Biochemist: The target is a bacterial DUF1828 domain-containing protein: MDRFLNLIKESFDGKIDIYPRREGLFQLILPVFYEDGDMVDVYIRQSPDNKEKIRISDCGMTLMRLSYTYDISSPSGEKIFETILSQNGTLNQDGNLYLESTPELIYQNIMQFIGCQQKICTMRL

The starting design is a 73-residue minibinder: SEYERASKPLAKIMLQIDKARAELKKVGSGGLARKIRKLIAKLRPERKVAKSRFIDATIDHLAAIKAGLVKPN

Folding the sequences together gives this model.
Amino acid sequence: MDRFLNLIKESFDGKIDIYPRREGLFQLILPVFYEDGDMVDVYIRQSPDNKEKIRISDCGMTLMRLSYTYDISSPSGEKIFETILSQNGTLNQDGNLYLESTPELIYQNIMQFIGCQQKICTMRL
Amino acid sequence: SEYERASKPLAKIMLQIDKARAELKKVGSGGLARKIRKLIAKLRPERKVAKSRFIDATIDHLAAIKAGLVKPN
Repeated sequence: MDRFLNLIKESFDGKIDIYPRREGLFQLILPVFYEDGDMVDVYIRQSPDNKEKIRISDCGMTLMRLSYTYDISSPSGEKIFETILSQNGTLNQDGNLYLESTPELIYQNIMQFIGCQQKICTMRL
Repeated sequence: SEYERASKPLAKIMLQIDKARAELKKVGSGGLARKIRKLIAKLRPERKVAKSRFIDATIDHLAAIKAGLVKPN
């Protein structure tokens, strides 16, 4: 895991911090914020399905931020939501959004995941 | 589920902050704006605690699904 943390930090030119949240789970400290001043919710771990991959996830926060003001259960809401996930290669497990990445593509895939989070948050507008 | 129950306190605080931010935008400046900013500043650490509890509940739920102790929702 330390190799992955070093690669991630190097991929961002050392301009991010990585904070241990639990054993094997780390929060990325990124300078990307929502309009209410809250930072984007990005977590990483070694993929439980493939030791060579990194799992990028939000611990359920993206759907939580959408759902308290938006009825995602409407037919159009579900379709838009699923389309955004599909276009961004993002999976949903019980409200936990995640993306699996090789170390070589980690910068691109973290940025892809953040873009997905931002697109979903605009659905409430 | 446990993360769904943890979401309600977080949602309440997020709504309070949203309403306060909307009111601050209407007021703009002055003594009332200062009071509203003070309220938001008080609510932010409460949001942090509720968010941490929601995130913990989500992590626990996903671990329990992987262990076969609960079904996915």

Where do they meet?

Structural biologist: Binder helix 1 lies against target M61, M64 and Y68. Helix 2 passes the target's acidic D36, D38 and D41, its basic R21 and R22, and the loops around C59 and D94. All structures here are modelled, so read every binding effect as a prediction, not a measurement.

Biochemist: Each round mutates the template, the best binder so far. Is complex formation favoured or disfavoured by I65R?

Structural biologist: Neither, in the prediction. Late in helix 2, arginine replaces packing against target D94 with a salt bridge, while binder N73 loses its hydrogen bond to D94. The changes may cancel, and the starting design remains the template.

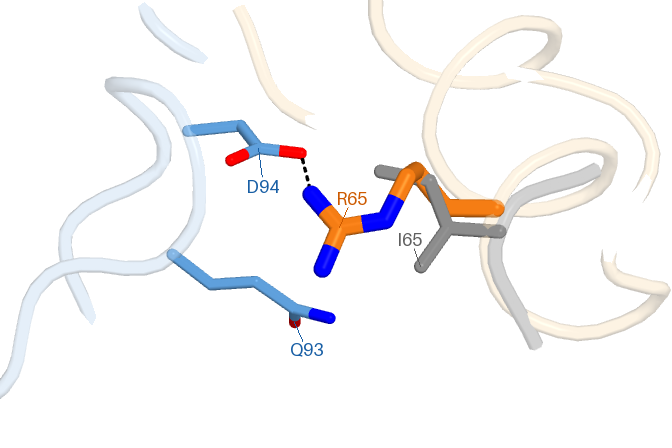
I65R beside target Q93 and D94, with the old side chain gray, the new one orange and target residues blue. The close-ups each come from a single predicted structure, whose polar contacts are dashed; the text counts only contacts that most of the models share.

Biochemist: Does D56K weaken or strengthen the association?

Structural biologist: It is predicted to weaken it greatly. This helix 2 aspartate forms salt bridges with target R21 and R22. Lysine only grazes R22, and binder S52 stops hydrogen-bonding to target R21. These arginines apparently need a negative partner, so D56 stays.

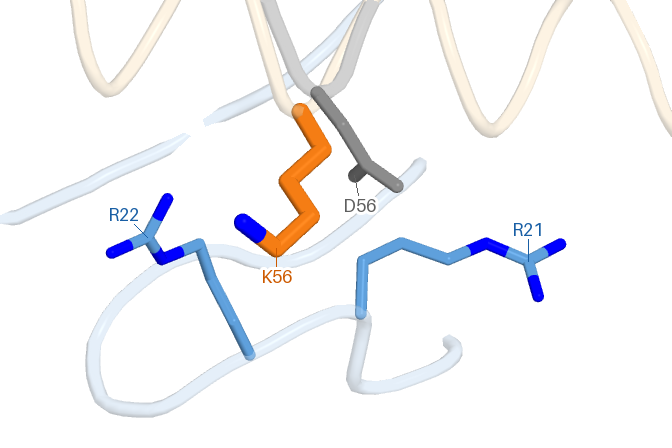
D56K with target R21 and R22.

Biochemist: Tighter or looser binding after F54V?

Structural biologist: Much looser, as modelled. From helix 2, the phenylalanine covers target G60, M61 and M64, whereas valine reaches only M61. It is probably too short to fill this hydrophobic patch, and the template keeps F54.

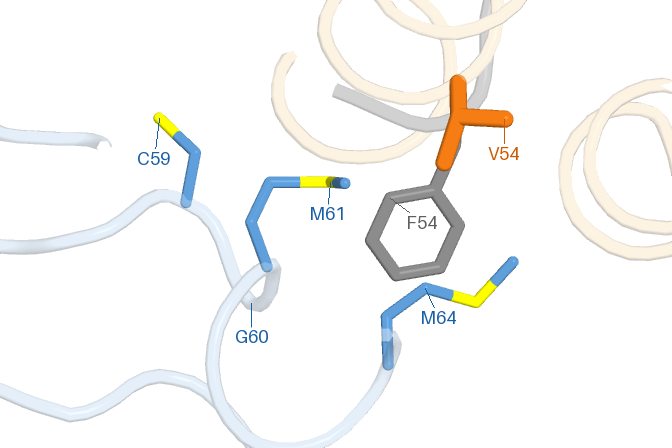
F54V with target C59, G60, M61 and M64.

Biochemist: What's the likely effect of R47Q?

Structural biologist: A predicted loss in binding. R47, on helix 2, pairs with target D36 and rests against D38. Glutamine offers just a hydrogen bond to D38, and binder K51 loses its salt bridge there. A neutral amide seems a poor substitute beside this acidic loop, so R47 stays.

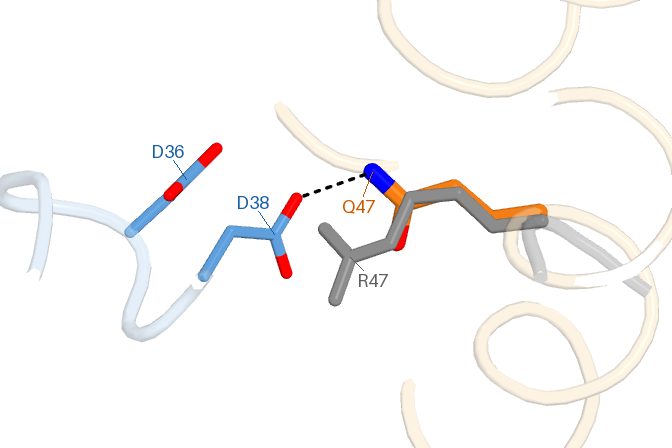
R47Q with target D36 and D38.

Biochemist: Do M14F and R21H together sacrifice binding strength?

Structural biologist: Yes, computed strength falls, and neither is kept. Both lie on helix 1. Phenylalanine retains methionine's contacts with target R65 and Y68 and adds M61 and M64. Histidine still touches target D36 but loses arginine's packing and hydrogen bond at E35. That loss may outweigh the added packing, though the effects can't be separated.

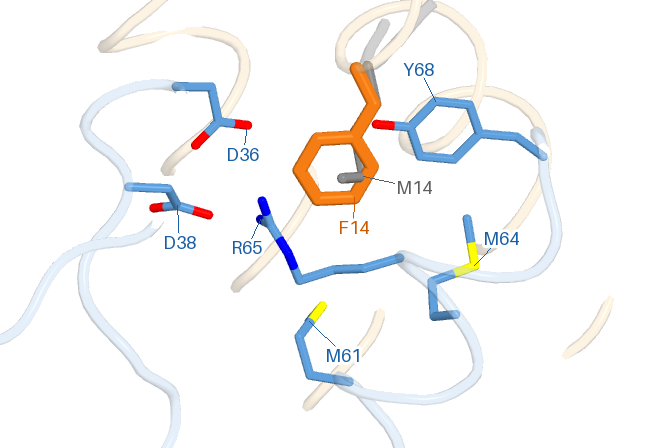
M14F with target D36, D38, M61, M64, R65 and Y68.

Biochemist: Are R44K and L62Y tolerated without loss of affinity?

Structural biologist: No, predicted affinity drops sharply, so both are discarded. On helix 2, tyrosine preserves leucine's packing on target Q93 and N96 and adds hydrogen bonds to their backbone. Lysine, however, loses arginine's hydrogen bond to the target D36 backbone, and binder R47 switches from D36 to D38. Disruption at that loop is plausibly costly, but either mutation could be responsible.

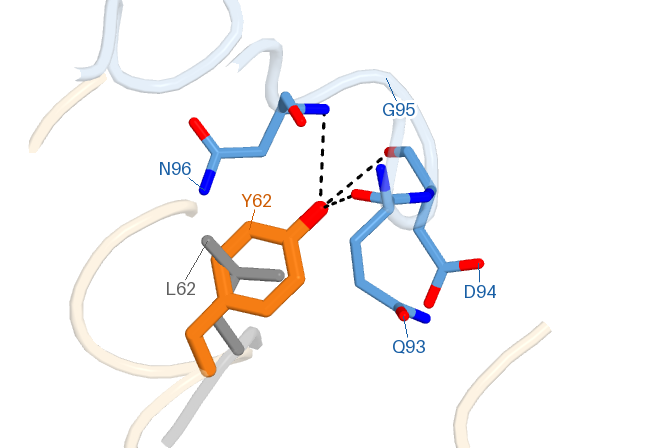
L62Y with target Q93, D94, G95 and N96.

Biochemist: Does K66M favour or disfavour the complex?

Structural biologist: Neither, by the prediction. Near the end of helix 2, lysine hardly reaches target P48, while methionine lies against R45 and P48. This peripheral packing seems to add little, and the template stands.

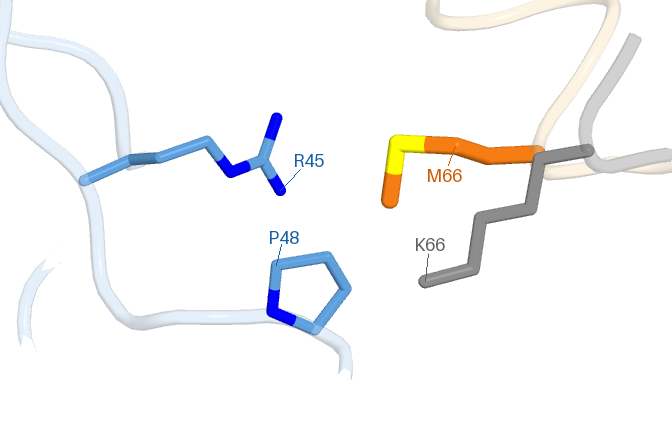
K66M with target R45 and P48.

Biochemist: Do D18P and R44M weaken or strengthen the association?

Structural biologist: They weaken it severely in the model and are dropped. Although close to the like-charged target D36, binder D18 hydrogen-bonds to Y68 and pairs with R124. Proline holds none of this and may distort helix 1. Methionine also gives up R44's hold on the target D36 backbone, so both could contribute.

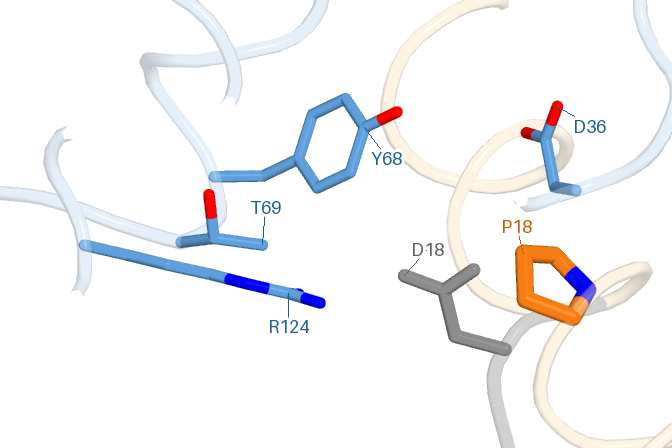
D18P with target D36, Y68, T69 and R124.

Biochemist: Tighter or looser with A11R and K66G?

Structural biologist: Looser is the prediction, so the template is unchanged. On helix 1, arginine packs against target M64 and Y68, which alanine only brushes, but binder D18 loses its hydrogen bond to Y68. Glycine removes a marginal contact with target P48. Crowding near Y68 or a floppier helix 2 could explain it.

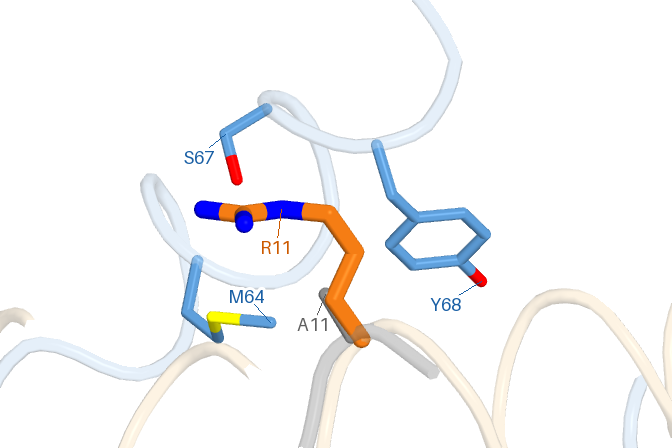
A11R with target M64, S67 and Y68.

Biochemist: What should we expect from F54M with P72S?

Structural biologist: Likely a large loss in binding, and neither goes forward. Methionine retains only target M64 from the ring's patch, and binder L10 and D18 lose contact with target M61 and Y68, respectively. Serine, in the tail, gives up just a faint touch on target D94. Given F54V, I suspect the missing ring.

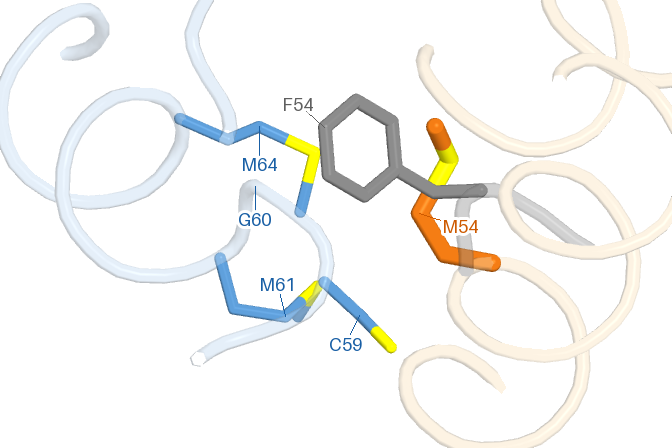
F54M with target C59, G60, M61 and M64.

Biochemist: Do M14N and R44K sacrifice strength?

Structural biologist: Yes, modelled binding weakens, and both are set aside. The shorter, polar asparagine keeps target Y68 but loses R65, and lysine again makes no lasting contact. As in each earlier R44 variant, binder R21 loses its hydrogen bond to target E35. R44 may help organize this region, though it is never mutated alone.

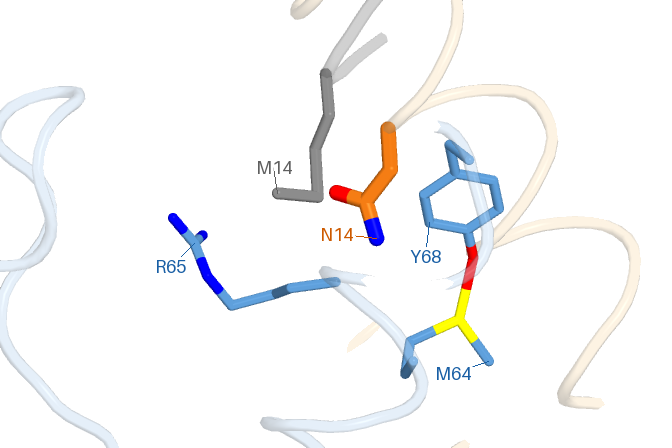
M14N with target M64, R65 and Y68.

Biochemist: Is N73Q tolerated?

Structural biologist: Yes, with predicted affinity essentially unchanged. The binder's terminal residue hydrogen-bonds to target D94 through its own backbone, which glutamine does equally well. The template keeps N73.

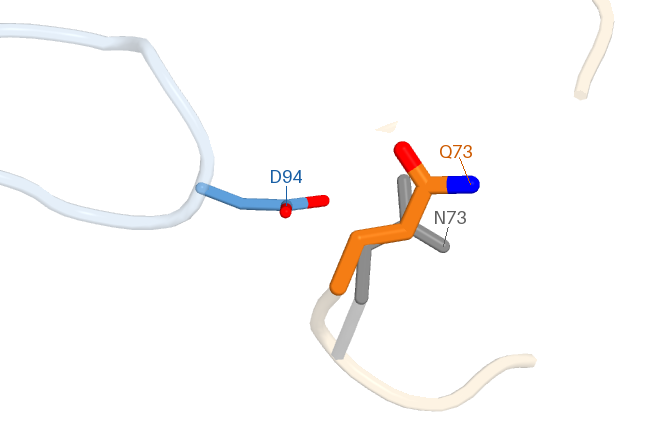
N73Q with target D94.

Biochemist: Is complex formation favoured or disfavoured by T58F with L62N?

Structural biologist: Favoured, in the prediction, and this becomes the template. On helix 2, threonine contacts only target C59, while phenylalanine spreads across C59, G60, G95 and N96. Asparagine gives up most of leucine's packing, and binder H61 and N73 lose their hydrogen bonds to target D94. Glycines leave room for a ring to lie close, which may explain the gain, but neither mutation is tested alone.

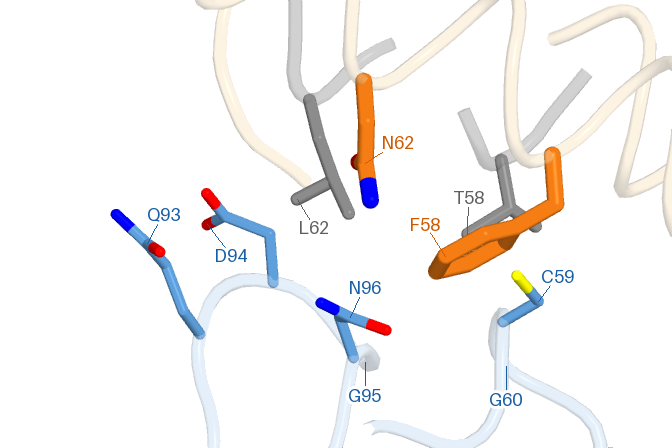
T58F and L62N with target C59, G60, Q93, D94, G95 and N96.

Biochemist: Do D18N and K51E strengthen or weaken the association?

Structural biologist: They are predicted to weaken it greatly and aren't kept. Asparagine hydrogen-bonds to target D36 but forfeits aspartate's links to Y68 and R124. On helix 2, K51 forms salt bridges with target D38 and D41; glutamate instead puts negative charge beside D41, despite hydrogen-bonding to Y43. Lost charge pairing at either position could be the cause.

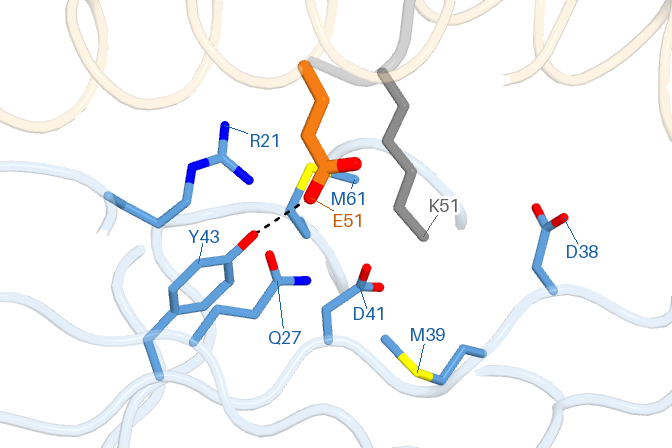
K51E with target R21, Q27, D38, M39, D41, Y43 and M61.

Biochemist: Tighter or looser after S7Y?

Structural biologist: Tighter, as computed, and it joins the template. Early in helix 1, serine scarcely reaches target M64. Tyrosine packs against M64 and Y68 and hydrogen-bonds to S67 and the Y68 backbone. A long aromatic side chain with a polar tip seems well matched to this surface.

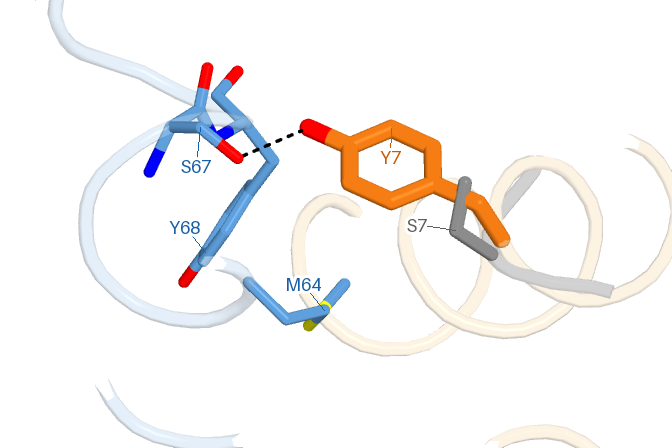
S7Y with target M64, S67 and Y68.

Biochemist: What's the likely effect of A11M with I55R?

Structural biologist: A predicted loss, so the template stands. Methionine gains packing on target Y68, but binder Y7 loses its contacts there, perhaps displaced. On helix 2, isoleucine nestles among target R21, Y43, C59 and M61; arginine loses M61 and brings positive charge near target R21. Either could hurt.

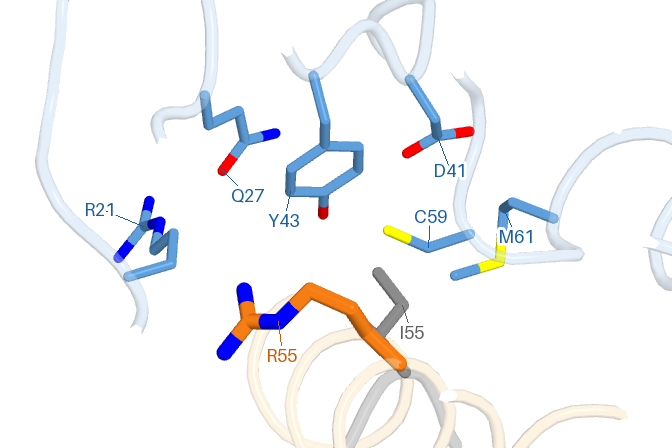
I55R with target R21, Q27, D41, Y43, C59 and M61.

Biochemist: Do Y7N and R47E sacrifice binding strength?

Structural biologist: Yes, heavily in the model, and both are rejected. Asparagine loses tyrosine's packing and hydrogen bonds, only skimming target M64 and S67. Glutamate replaces the salt bridge to target D36 with likely repulsion from D36 and D38. The earlier single mutations suggest that both contribute.

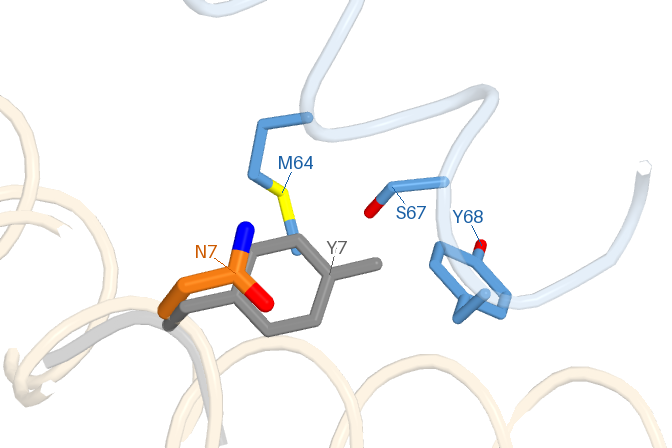
Y7N with target M64, S67 and Y68.

Biochemist: Is K48R tolerated without loss of affinity?

Structural biologist: Yes, predicted affinity holds about level. Neither side chain makes lasting contact with the target from this helix 2 position, so the template keeps K48.

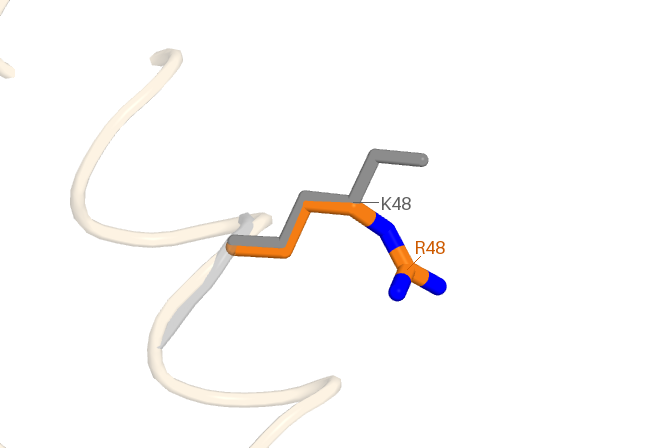
K48R, with no target residue near enough to be drawn.

Biochemist: Which design is best overall?

Structural biologist: The one carrying S7Y, T58F and L62N, which has a confidently modelled interface and is predicted to bind better than the start: SEYERAYKPLAKIMLQIDKARAELKKVGSGGLARKIRKLIAKLRPERKVAKSRFIDAFIDHNAAIKAGLVKPN

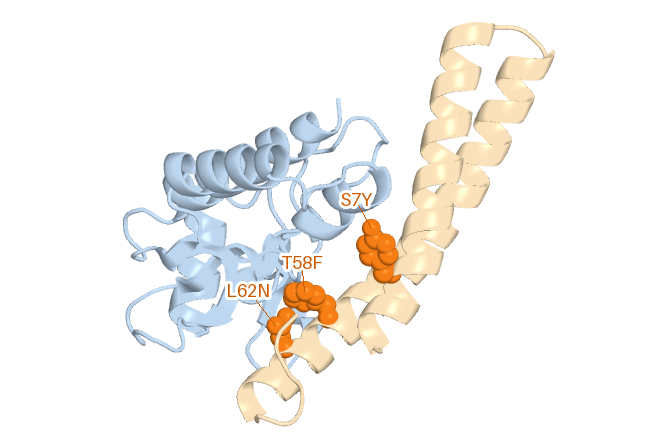
The final complex, with the target pale blue, the binder pale orange and side chains that differ from the start as orange spheres.

Biochemist: So what does this target want from a binder?

Structural biologist: The predictions favour aromatic packing flanked by matched charges. That means binder Y7 against target M64, S67 and Y68, binder F54 over target M61 and M64, and binder F58, introduced alongside N62, across the target's glycine-containing loops. Binder L10, M14, I55 and I59 supply further hydrophobic packing.

They also favour positive R47 and K51 on the binder facing target D36, D38 and D41, and negative D56 facing target R21 and R22. On weaker evidence from paired mutations, keep binder D18, R21 and R44, and leave position 11 small.

Avoid reversing those charges, neutralizing R47, replacing the ring at 54 or putting proline in helix 1. The single mutations at binder positions 48, 65, 66 and 73 make little predicted difference, even where they add contacts.